A nanobody against a DUF4262 domain-containing protein

An aspartate at the end of a helix marks this site on a DUF4262 domain-containing protein from Actinomycetes. Beside it, small aliphatic side chains form a hydrophobic patch bordered by an exposed strand. All structures and binding changes here come from computational prediction, with nothing measured at the bench.

Target sequence: MFDITDAELAWLDQEDAHVAEMIRRHGVYITYVGGACSMPGCACAEAGESPAFGYTAGLFGIGHPELAITGVSMNTAGQVLNEVAAAVLDGAHLLPGMTLDAASMPRRISVQRVPNPAEIAFTANRHYHRPDRASVPLLQLVYADEKGRFPWDDGYALTPDAQPLPGQWRA

Starting nanobody sequence: QVQLQESGGGLVQAGGSLRLSCVASGRKFREGNIVWFRQAPGKERKFVAAIVYTLTMYAESVKGRFTISRDNAKNTVHLQMNSLKPEDTAVYYCHSYRRPDGTPYWGKGTQVTVSS

Here is the predicted structure of the unmutated complex.
Amino acid sequence: MFDITDAELAWLDQEDAHVAEMIRRHGVYITYVGGACSMPGCACAEAGESPAFGYTAGLFGIGHPELAITGVSMNTAGQVLNEVAAAVLDGAHLLPGMTLDAASMPRRISVQRVPNPAEIAFTANRHYHRPDRASVPLLQLVYADEKGRFPWDDGYALTPDAQPLPGQWRA
Amino acid sequence: QVQLQESGGGLVQAGGSLRLSCVASGRKFREGNIVWFRQAPGKERKFVAAIVYTLTMYAESVKGRFTISRDNAKNTVHLQMNSLKPEDTAVYYCHSYRRPDGTPYWGKGTQVTVSS
Repeated sequence: MFDITDAELAWLDQEDAHVAEMIRRHGVYITYVGGACSMPGCACAEAGESPAFGYTAGLFGIGHPELAITGVSMNTAGQVLNEVAAAVLDGAHLLPGMTLDAASMPRRISVQRVPNPAEIAFTANRHYHRPDRASVPLLQLVYADEKGRFPWDDGYALTPDAQPLPGQWRA
Repeated sequence: QVQLQESGGGLVQAGGSLRLSCVASGRKFREGNIVWFRQAPGKERKFVAAIVYTLTMYAESVKGRFTISRDNAKNTVHLQMNSLKPEDTAVYYCHSYRRPDGTPYWGKGTQVTVSS
């Protein structure tokens, strides 16, 4: 392993403290990863095979899986994850197979179990000190097309790459 | 103290519809957080639908058939049940709790019977 500089250690400590503070103050911290990036000189859009996605850290601390959403903009991910997380913090408990109607998403949502949470929920697992074999659990919010069909339904209108499904992607 | 009263149950043929109501009363009513459960004879209570904050939620077994809504002016939450099946036969309960103490409030239930 490379030695970590004092500046890198300070930066990591600041990031950990920020995540912990957001969870303490708001009950949840939301991260968005990947997707199109307009920043000059940024290679994030070219970085690799991971899709654009948002996910939560903090819900595990109240006995609930973390949440993820793929195939949406940063603004949409933030709005939907904040709305659903607020409901969870207010007592909702989501289970795989449930459907949701959220004010911030005009399309019906299906709640799905993520089989590989250790490959996705890095911020949450770092915050809770979870090893890969005991990752925080993760649910994906899978949205329907304009006609209410999900990716596994006949006639689904979006391409397979538009919304990667649980078990088909990693961060 | 919050009191919950369910109504709207009854006997209906398969394919029919019913609309359940849950009316909440009391000075400490916490508007907006109502969960419907159902319990068939000899079975555990099972989640049906909820409205929490701005989010509505449905069990897989009722998706597309049931709709939960609220009427804030009357402190009432409704469960519209369409395309009813015999397996929907159960006592339906509304449930609410008040944060931060989390004290649960349950109604007495309303019977729904769906004949084939």

Numbering runs sequentially along each chain, without an antibody scheme. The aspartate is target Asp90, which binder Asn33 in CDR1 and Arg99 in CDR3 both engage. CDR2 covers the patch and pairs with the strand at target Thr99 and Asp101. Every mutation is in the binder, and each mutant is built on and compared with the reference, the best design so far.

With Leu55 to Asn and Arg99 to Met, predicted affinity falls sharply. Leu55, in CDR2, lies against target Val84, Ala87, Leu100 and Ala102, while Arg99 forms a salt bridge with target Asp90. The mutant cannot be placed reliably. A polar amide seems ill suited to that greasy patch, but the charge is removed at the same time.

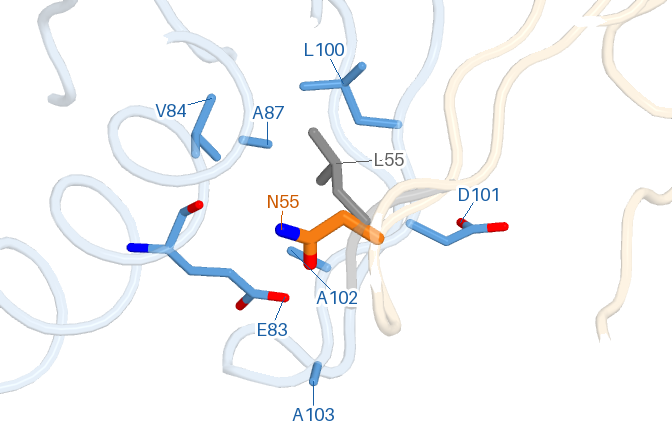
Leu55 to Asn, overlaid on the reference pose near target Val84, Ala87 and Leu100, with the old side chain gray, the new one orange and target residues blue. The close-ups each come from a single predicted structure, whose polar contacts are dashed; only those that persist from model to model count as bonds in the text.

Thr56 to Ser with Arg99 to Gly is computed to be favorable. Ser56 keeps the main-chain hydrogen bond to target Asp101, which needs no particular side chain. Gly99 gives up the arginine's contacts, but neighboring binder Arg98 takes over the salt bridge to target Asp90. Arg99 is therefore replaceable, and this mutant becomes the reference.

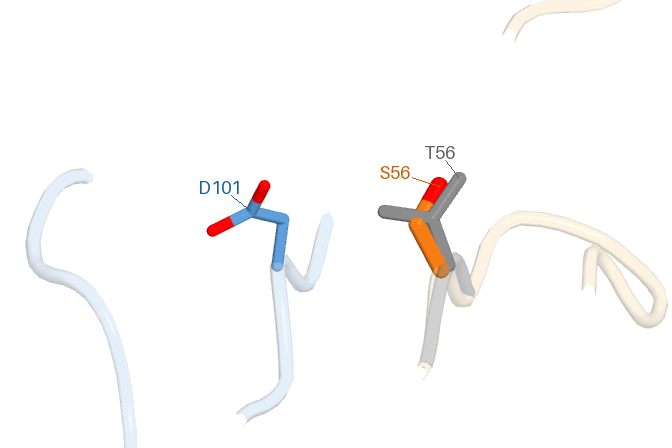
Thr56 to Ser beside target Asp101.

Val52 to Ile plus Leu55 to Gly ranks far worse. Val52, in CDR2, rests on target Ala87 and Ala92, and isoleucine adds just one carbon. Glycine removes the whole side chain covering the hydrophobic patch, the likelier reason that no dependable complex emerges.

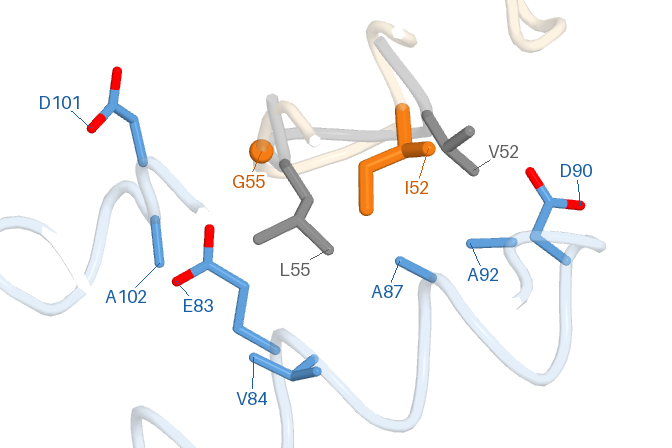
Leu55 to Gly and Val52 to Ile, overlaid on the reference pose near target Val84, Ala87 and Ala92.

Combining Thr54 to Val and Tyr58 to Arg, both in CDR2, is computed to be strongly unfavorable. Thr54 hydrogen-bonds to target Glu83, which valine, similar in shape but lacking the hydroxyl, cannot do. Tyr58 pairs through its backbone with target Thr99. The mutant's placement is uncertain, and either change could be responsible.

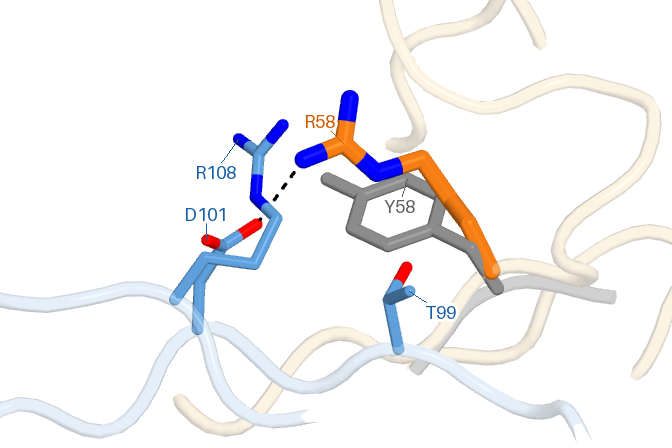
Tyr58 to Arg near target Thr99, Asp101 and Arg108.

Predicted affinity falls steeply for Tyr58 to Lys with Tyr97 to His. Lys58 keeps the backbone pairing but brings a positive charge close to target Arg108, which probably repels it. In CDR3, His97 still touches target Gly91 but loses the tyrosine's hydrogen bond to the backbone of target Asp90.

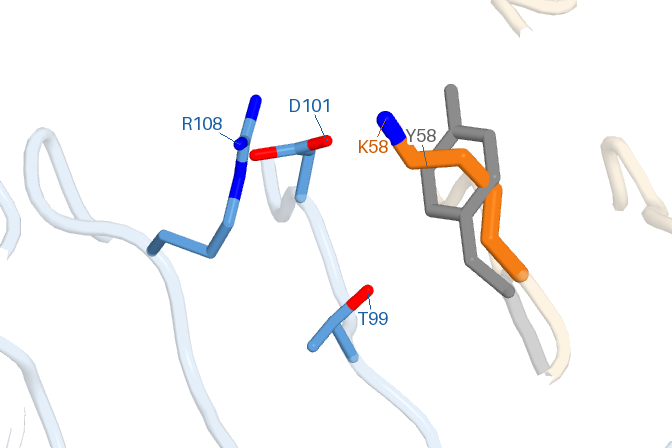
Tyr58 to Lys with target Thr99, Asp101 and Arg108.

Thr54 to Gly and Met57 to Phe together rank much worse, leaving the binding mode unresolved. Glycine cannot supply the hydroxyl that meets target Glu83. Met57, in CDR2, nestles among target Ala92, Leu94, Met98 and Leu100, where a rigid ring may fit less easily than a flexible chain.

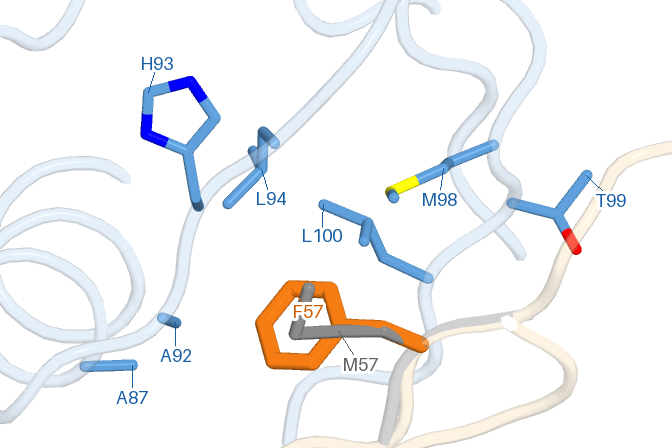
Met57 to Phe, overlaid on the reference pose among target Ala92, Leu94, Met98 and Leu100.

The pairing of Thr54 to Pro with Tyr58 to Trp is computed to be highly unfavorable. Proline removes the hydroxyl facing target Glu83 and constrains the loop, while tryptophan puts a larger ring on the segment paired with target Thr99. Without a trustworthy complex, their effects cannot be separated.

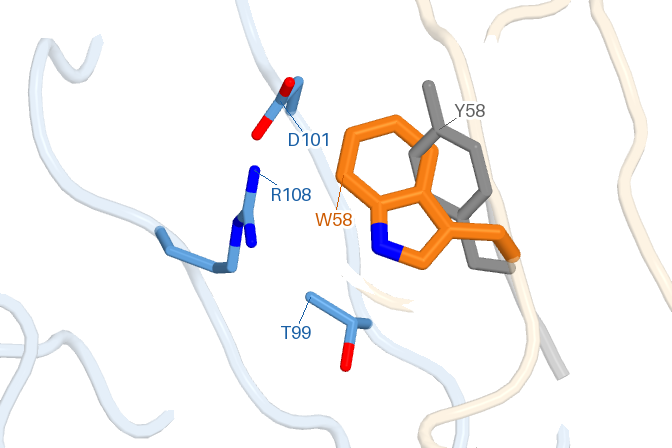
Tyr58 to Trp alongside target Thr99, Asp101 and Arg108.

A mutant carrying Leu55 to Arg, Tyr58 to Leu, Tyr97 to Trp and Arg98 to Asn ranks far worse. It puts a charge at the hydrophobic patch and removes both the tyrosine hydroxyl and the arginine that serve target Asp90. No convincing binding mode remains, and several of these changes could explain that.

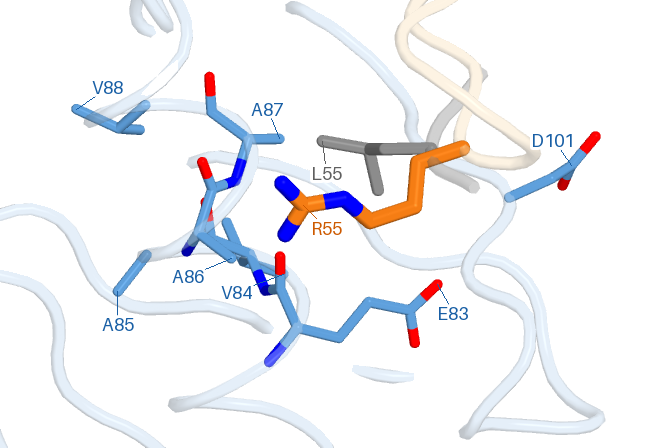
Leu55 to Arg, overlaid on the reference pose near target Glu83, Val84 and Ala87.

For Tyr58 to Ala with Tyr97 to Arg, predicted affinity falls. Ala58 retains the main-chain bond to target Thr99, and Arg97 bonds to the backbone of target Gly91 instead of Asp90. Binder Val52 loses target Ala92 and binder Met57 loses target Met98, so despite new contacts elsewhere the fit may be looser.

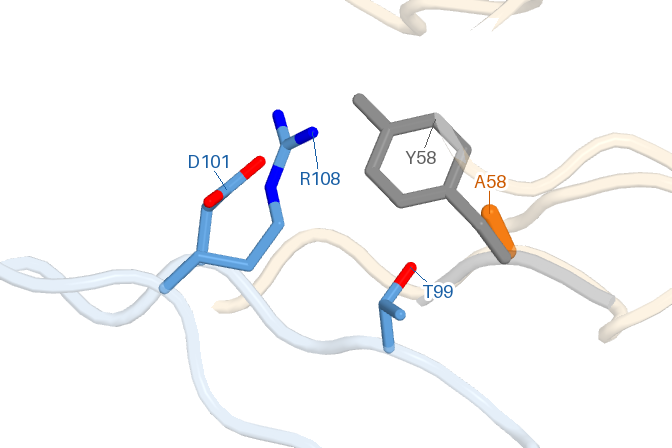
Tyr58 to Ala next to target Thr99, Asp101 and Arg108.

Met57 to His plus Tyr58 to Val is computed to be very unfavorable, with no credible placement. Histidine brings a polar ring to a spot lined by target Leu94 and Leu100, a plausible mismatch. Valine generally suits strands, yet the prediction no longer supports the pairing with target Thr99.

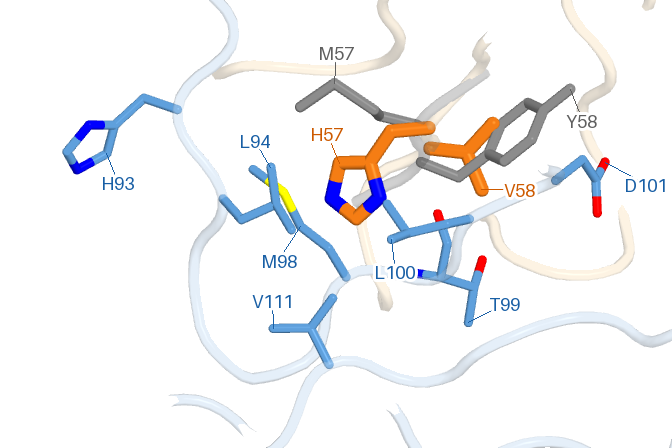
Met57 to His and Tyr58 to Val, overlaid on the reference pose near target Leu94, Thr99 and Leu100.

Tyr58 to Glu with Tyr97 to Asp ranks far worse. Glu58 keeps its backbone bond and gains a salt bridge to target Arg108. Asp97, however, loses the tyrosine's contacts and only grazes target Asp90, acid beside acid. Whatever the new bridge contributes, it does not make up for the losses.

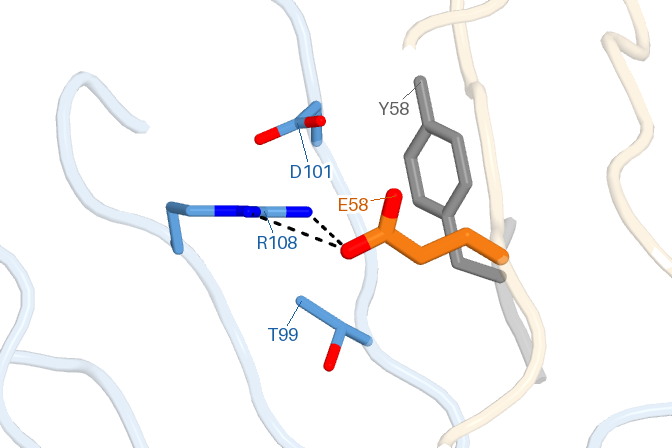
Tyr58 to Glu with target Arg108, Thr99 and Asp101.

Val52 to Ile, Ser56 to Lys, Arg98 to Asp and Pro100 to Ile leave predicted affinity essentially unchanged. Ile52 keeps the valine's contacts, and Lys56 adds contact with target Asp101. Asp98 gives up the salt bridge, binder Tyr97 disengages, and position 100 stays clear of the target. Gains and losses may cancel, and the reference stays. That Ile52 is tolerated points to Gly55 as the problem in their earlier pairing.

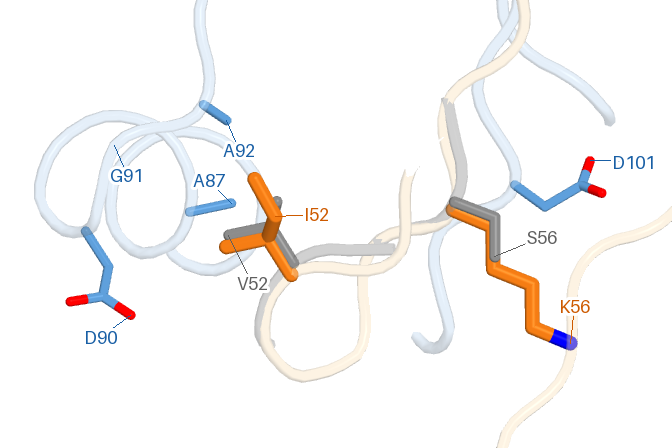
Val52 to Ile and Ser56 to Lys near target Ala87, Ala92 and Asp101.

Predicted affinity rises with Ser56 to Lys and Asp101 to Thr, the latter in the binder's CDR3. Lys56 keeps the main-chain bond to target Asp101, Thr101 makes no lasting contact, and binder Arg98 loses its salt bridge. The contacts do not explain the gain, though a more positive binder may suit this acidic surface. Both mutations enter the reference.

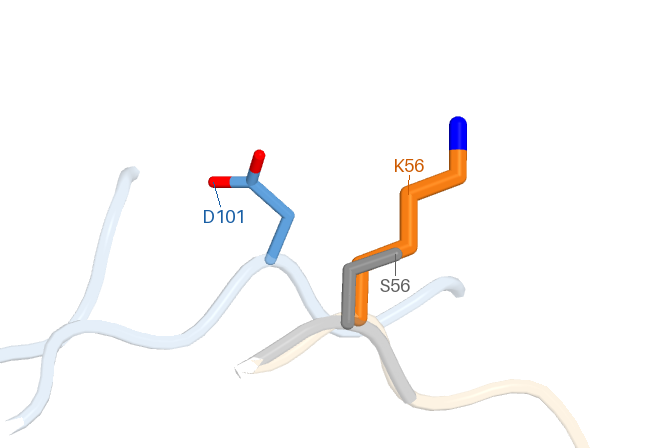
Ser56 to Lys beside target Asp101.

Gly32 to Glu, Val52 to Ile, Tyr53 to Leu and Met57 to Ile are together computed to be favorable. Ile52 now reaches target Asp90 as well as Ala87 and Ala92. Leu53 keeps target Ala86 and trades Ala87 for Asp90, while Ile57 holds target Leu94 and Leu100 but releases Ala92. Glu32, in CDR1, stays off the target. The aliphatic set may fit more snugly, though no member can be singled out. This is the new reference.

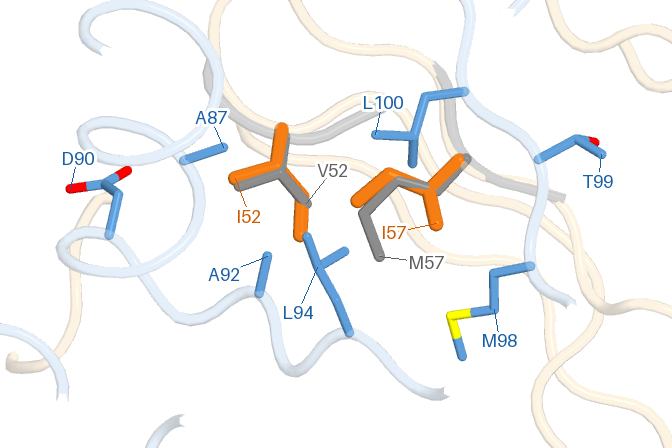
Met57 to Ile and Val52 to Ile against target Ala87, Asp90, Ala92, Leu94 and Leu100.

Ile52 to Lys, Thr54 to Tyr, Leu55 to Ile and Ile57 to Val make a mutant that ranks much worse and cannot be positioned with confidence. Lysine brings charge to the target's alanines, and tyrosine replaces the compact partner of target Glu83. The other two changes are conservative but reshape the hydrophobic contact, so blame cannot be assigned.

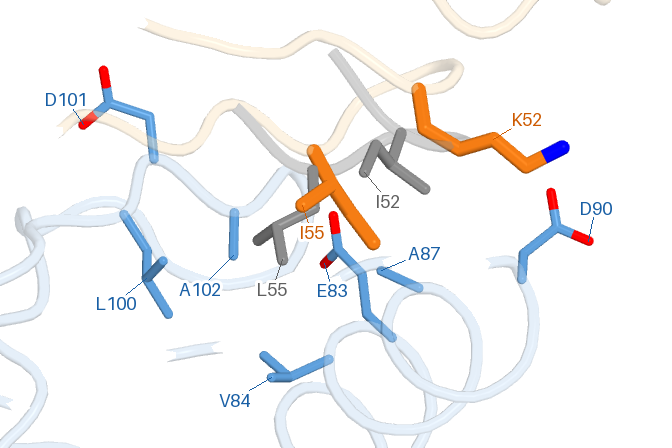
Ile52 to Lys and Leu55 to Ile, overlaid on the reference pose near target Val84, Ala87, Asp90 and Leu100.

With Asn33 to Lys, Ala59 to Gly, Tyr97 to Asp and Pro100 to Leu, predicted affinity falls. Lys33 bonds to the backbone of target Asp90 without forming a salt bridge. Asp97 and Leu100 in the binder both lose their contact with that aspartate, and Gly59 loses a faint touch on target Met98. The weaker hold around the helix end probably matters most.

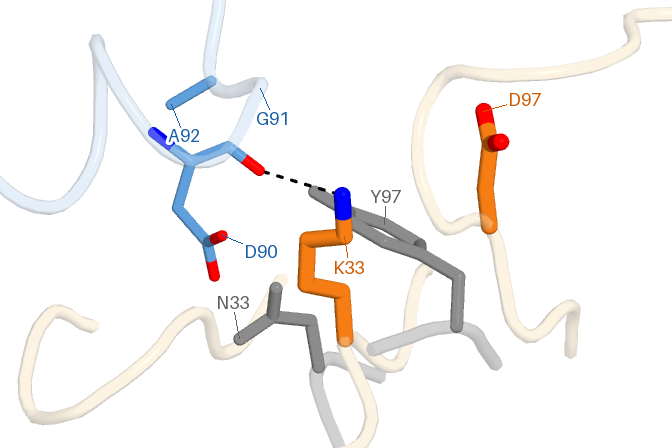
Asn33 to Lys and Tyr97 to Asp near target Asp90, Gly91 and Ala92.

Leu53 to Tyr, Tyr58 to His, Gly99 to Phe and Pro100 to Lys are computed to be unfavorable as a set. Tyr53 leaves target Asp90 and spreads over Glu83, Ala86 and Ala87, and His58 keeps the strand pairing. Phe99 meets target Leu89 and Asp90, while Lys100 loses the proline's contact. With so much contact gained, the reason for the decline is unclear.

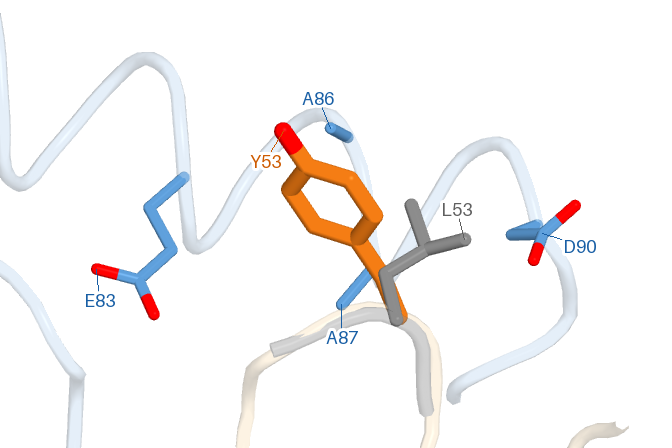
Leu53 to Tyr along target Glu83, Ala86, Ala87 and Asp90.

Leu55 to Gly with Tyr97 to Phe ranks far worse, and its position on the target is unreliable. Glycine uncovers the hydrophobic patch, and phenylalanine lacks the hydroxyl presumed to bond to the backbone of target Asp90. The outcome matches the other replacements of Leu55, although both losses may contribute.

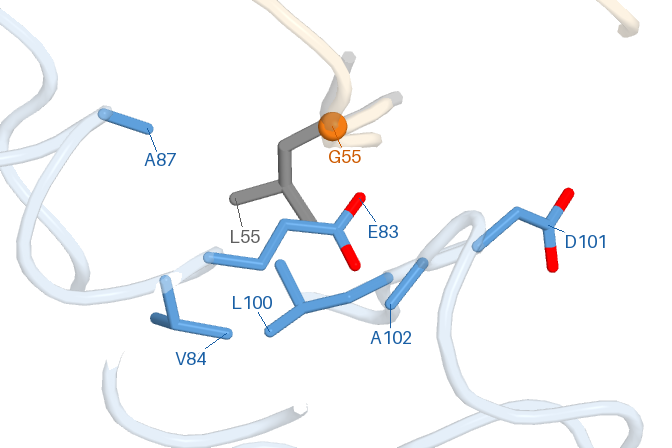
Leu55 to Gly, overlaid on the reference pose near target Val84, Ala87, Leu100 and Ala102.

The best design overall carries Gly32 to Glu, Val52 to Ile, Tyr53 to Leu, Thr56 to Lys, Met57 to Ile, Arg99 to Gly and Asp101 to Thr. It ranks far better than the start, and its interface is predicted with confidence.

Final nanobody sequence: QVQLQESGGGLVQAGGSLRLSCVASGRKFREENIVWFRQAPGKERKFVAAIILTLKIYAESVKGRFTISRDNAKNTVHLQMNSLKPEDTAVYYCHSYRGPTGTPYWGKGTQVTVSS

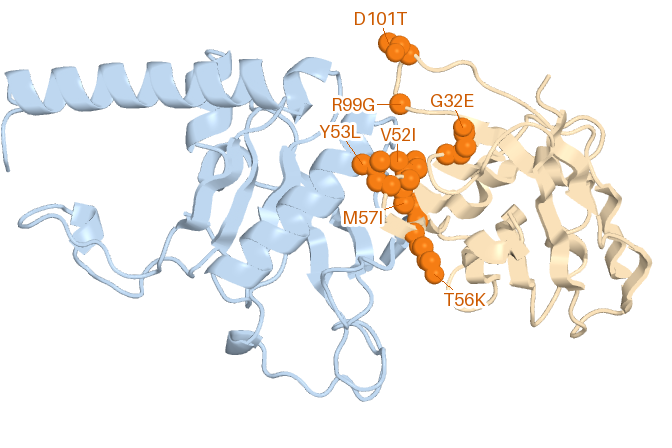
The final complex, with the target pale blue, the binder pale orange and side chains that differ from the start as orange spheres.

The predictions favor a binder that grips this target mainly through CDR2. They favor leucine at 55 over target Val84, Ala87, Leu100 and Ala102, aliphatic side chains at 52, 53 and 57, and threonine at 54 for target Glu83. Every mutant altering 54 or 55 loses a reliable placement, though neither position is changed alone. Positions 56 and 58 pair with the target strand through their backbones. Lysine suits 56, while 58 is best left as tyrosine, since no mutant replacing it matches its reference. Binder framework residues Phe47, Glu60 and Lys63 extend the contact along that strand.

Around target Asp90, the predictions favor hydrogen bonds from binder Asn33 and Tyr97, with Pro100 alongside, and a salt bridge appears dispensable. They argue against glycine, polar or charged residues on the hydrophobic patch, rings at 57, a positive charge facing target Arg108, and an acid at 97.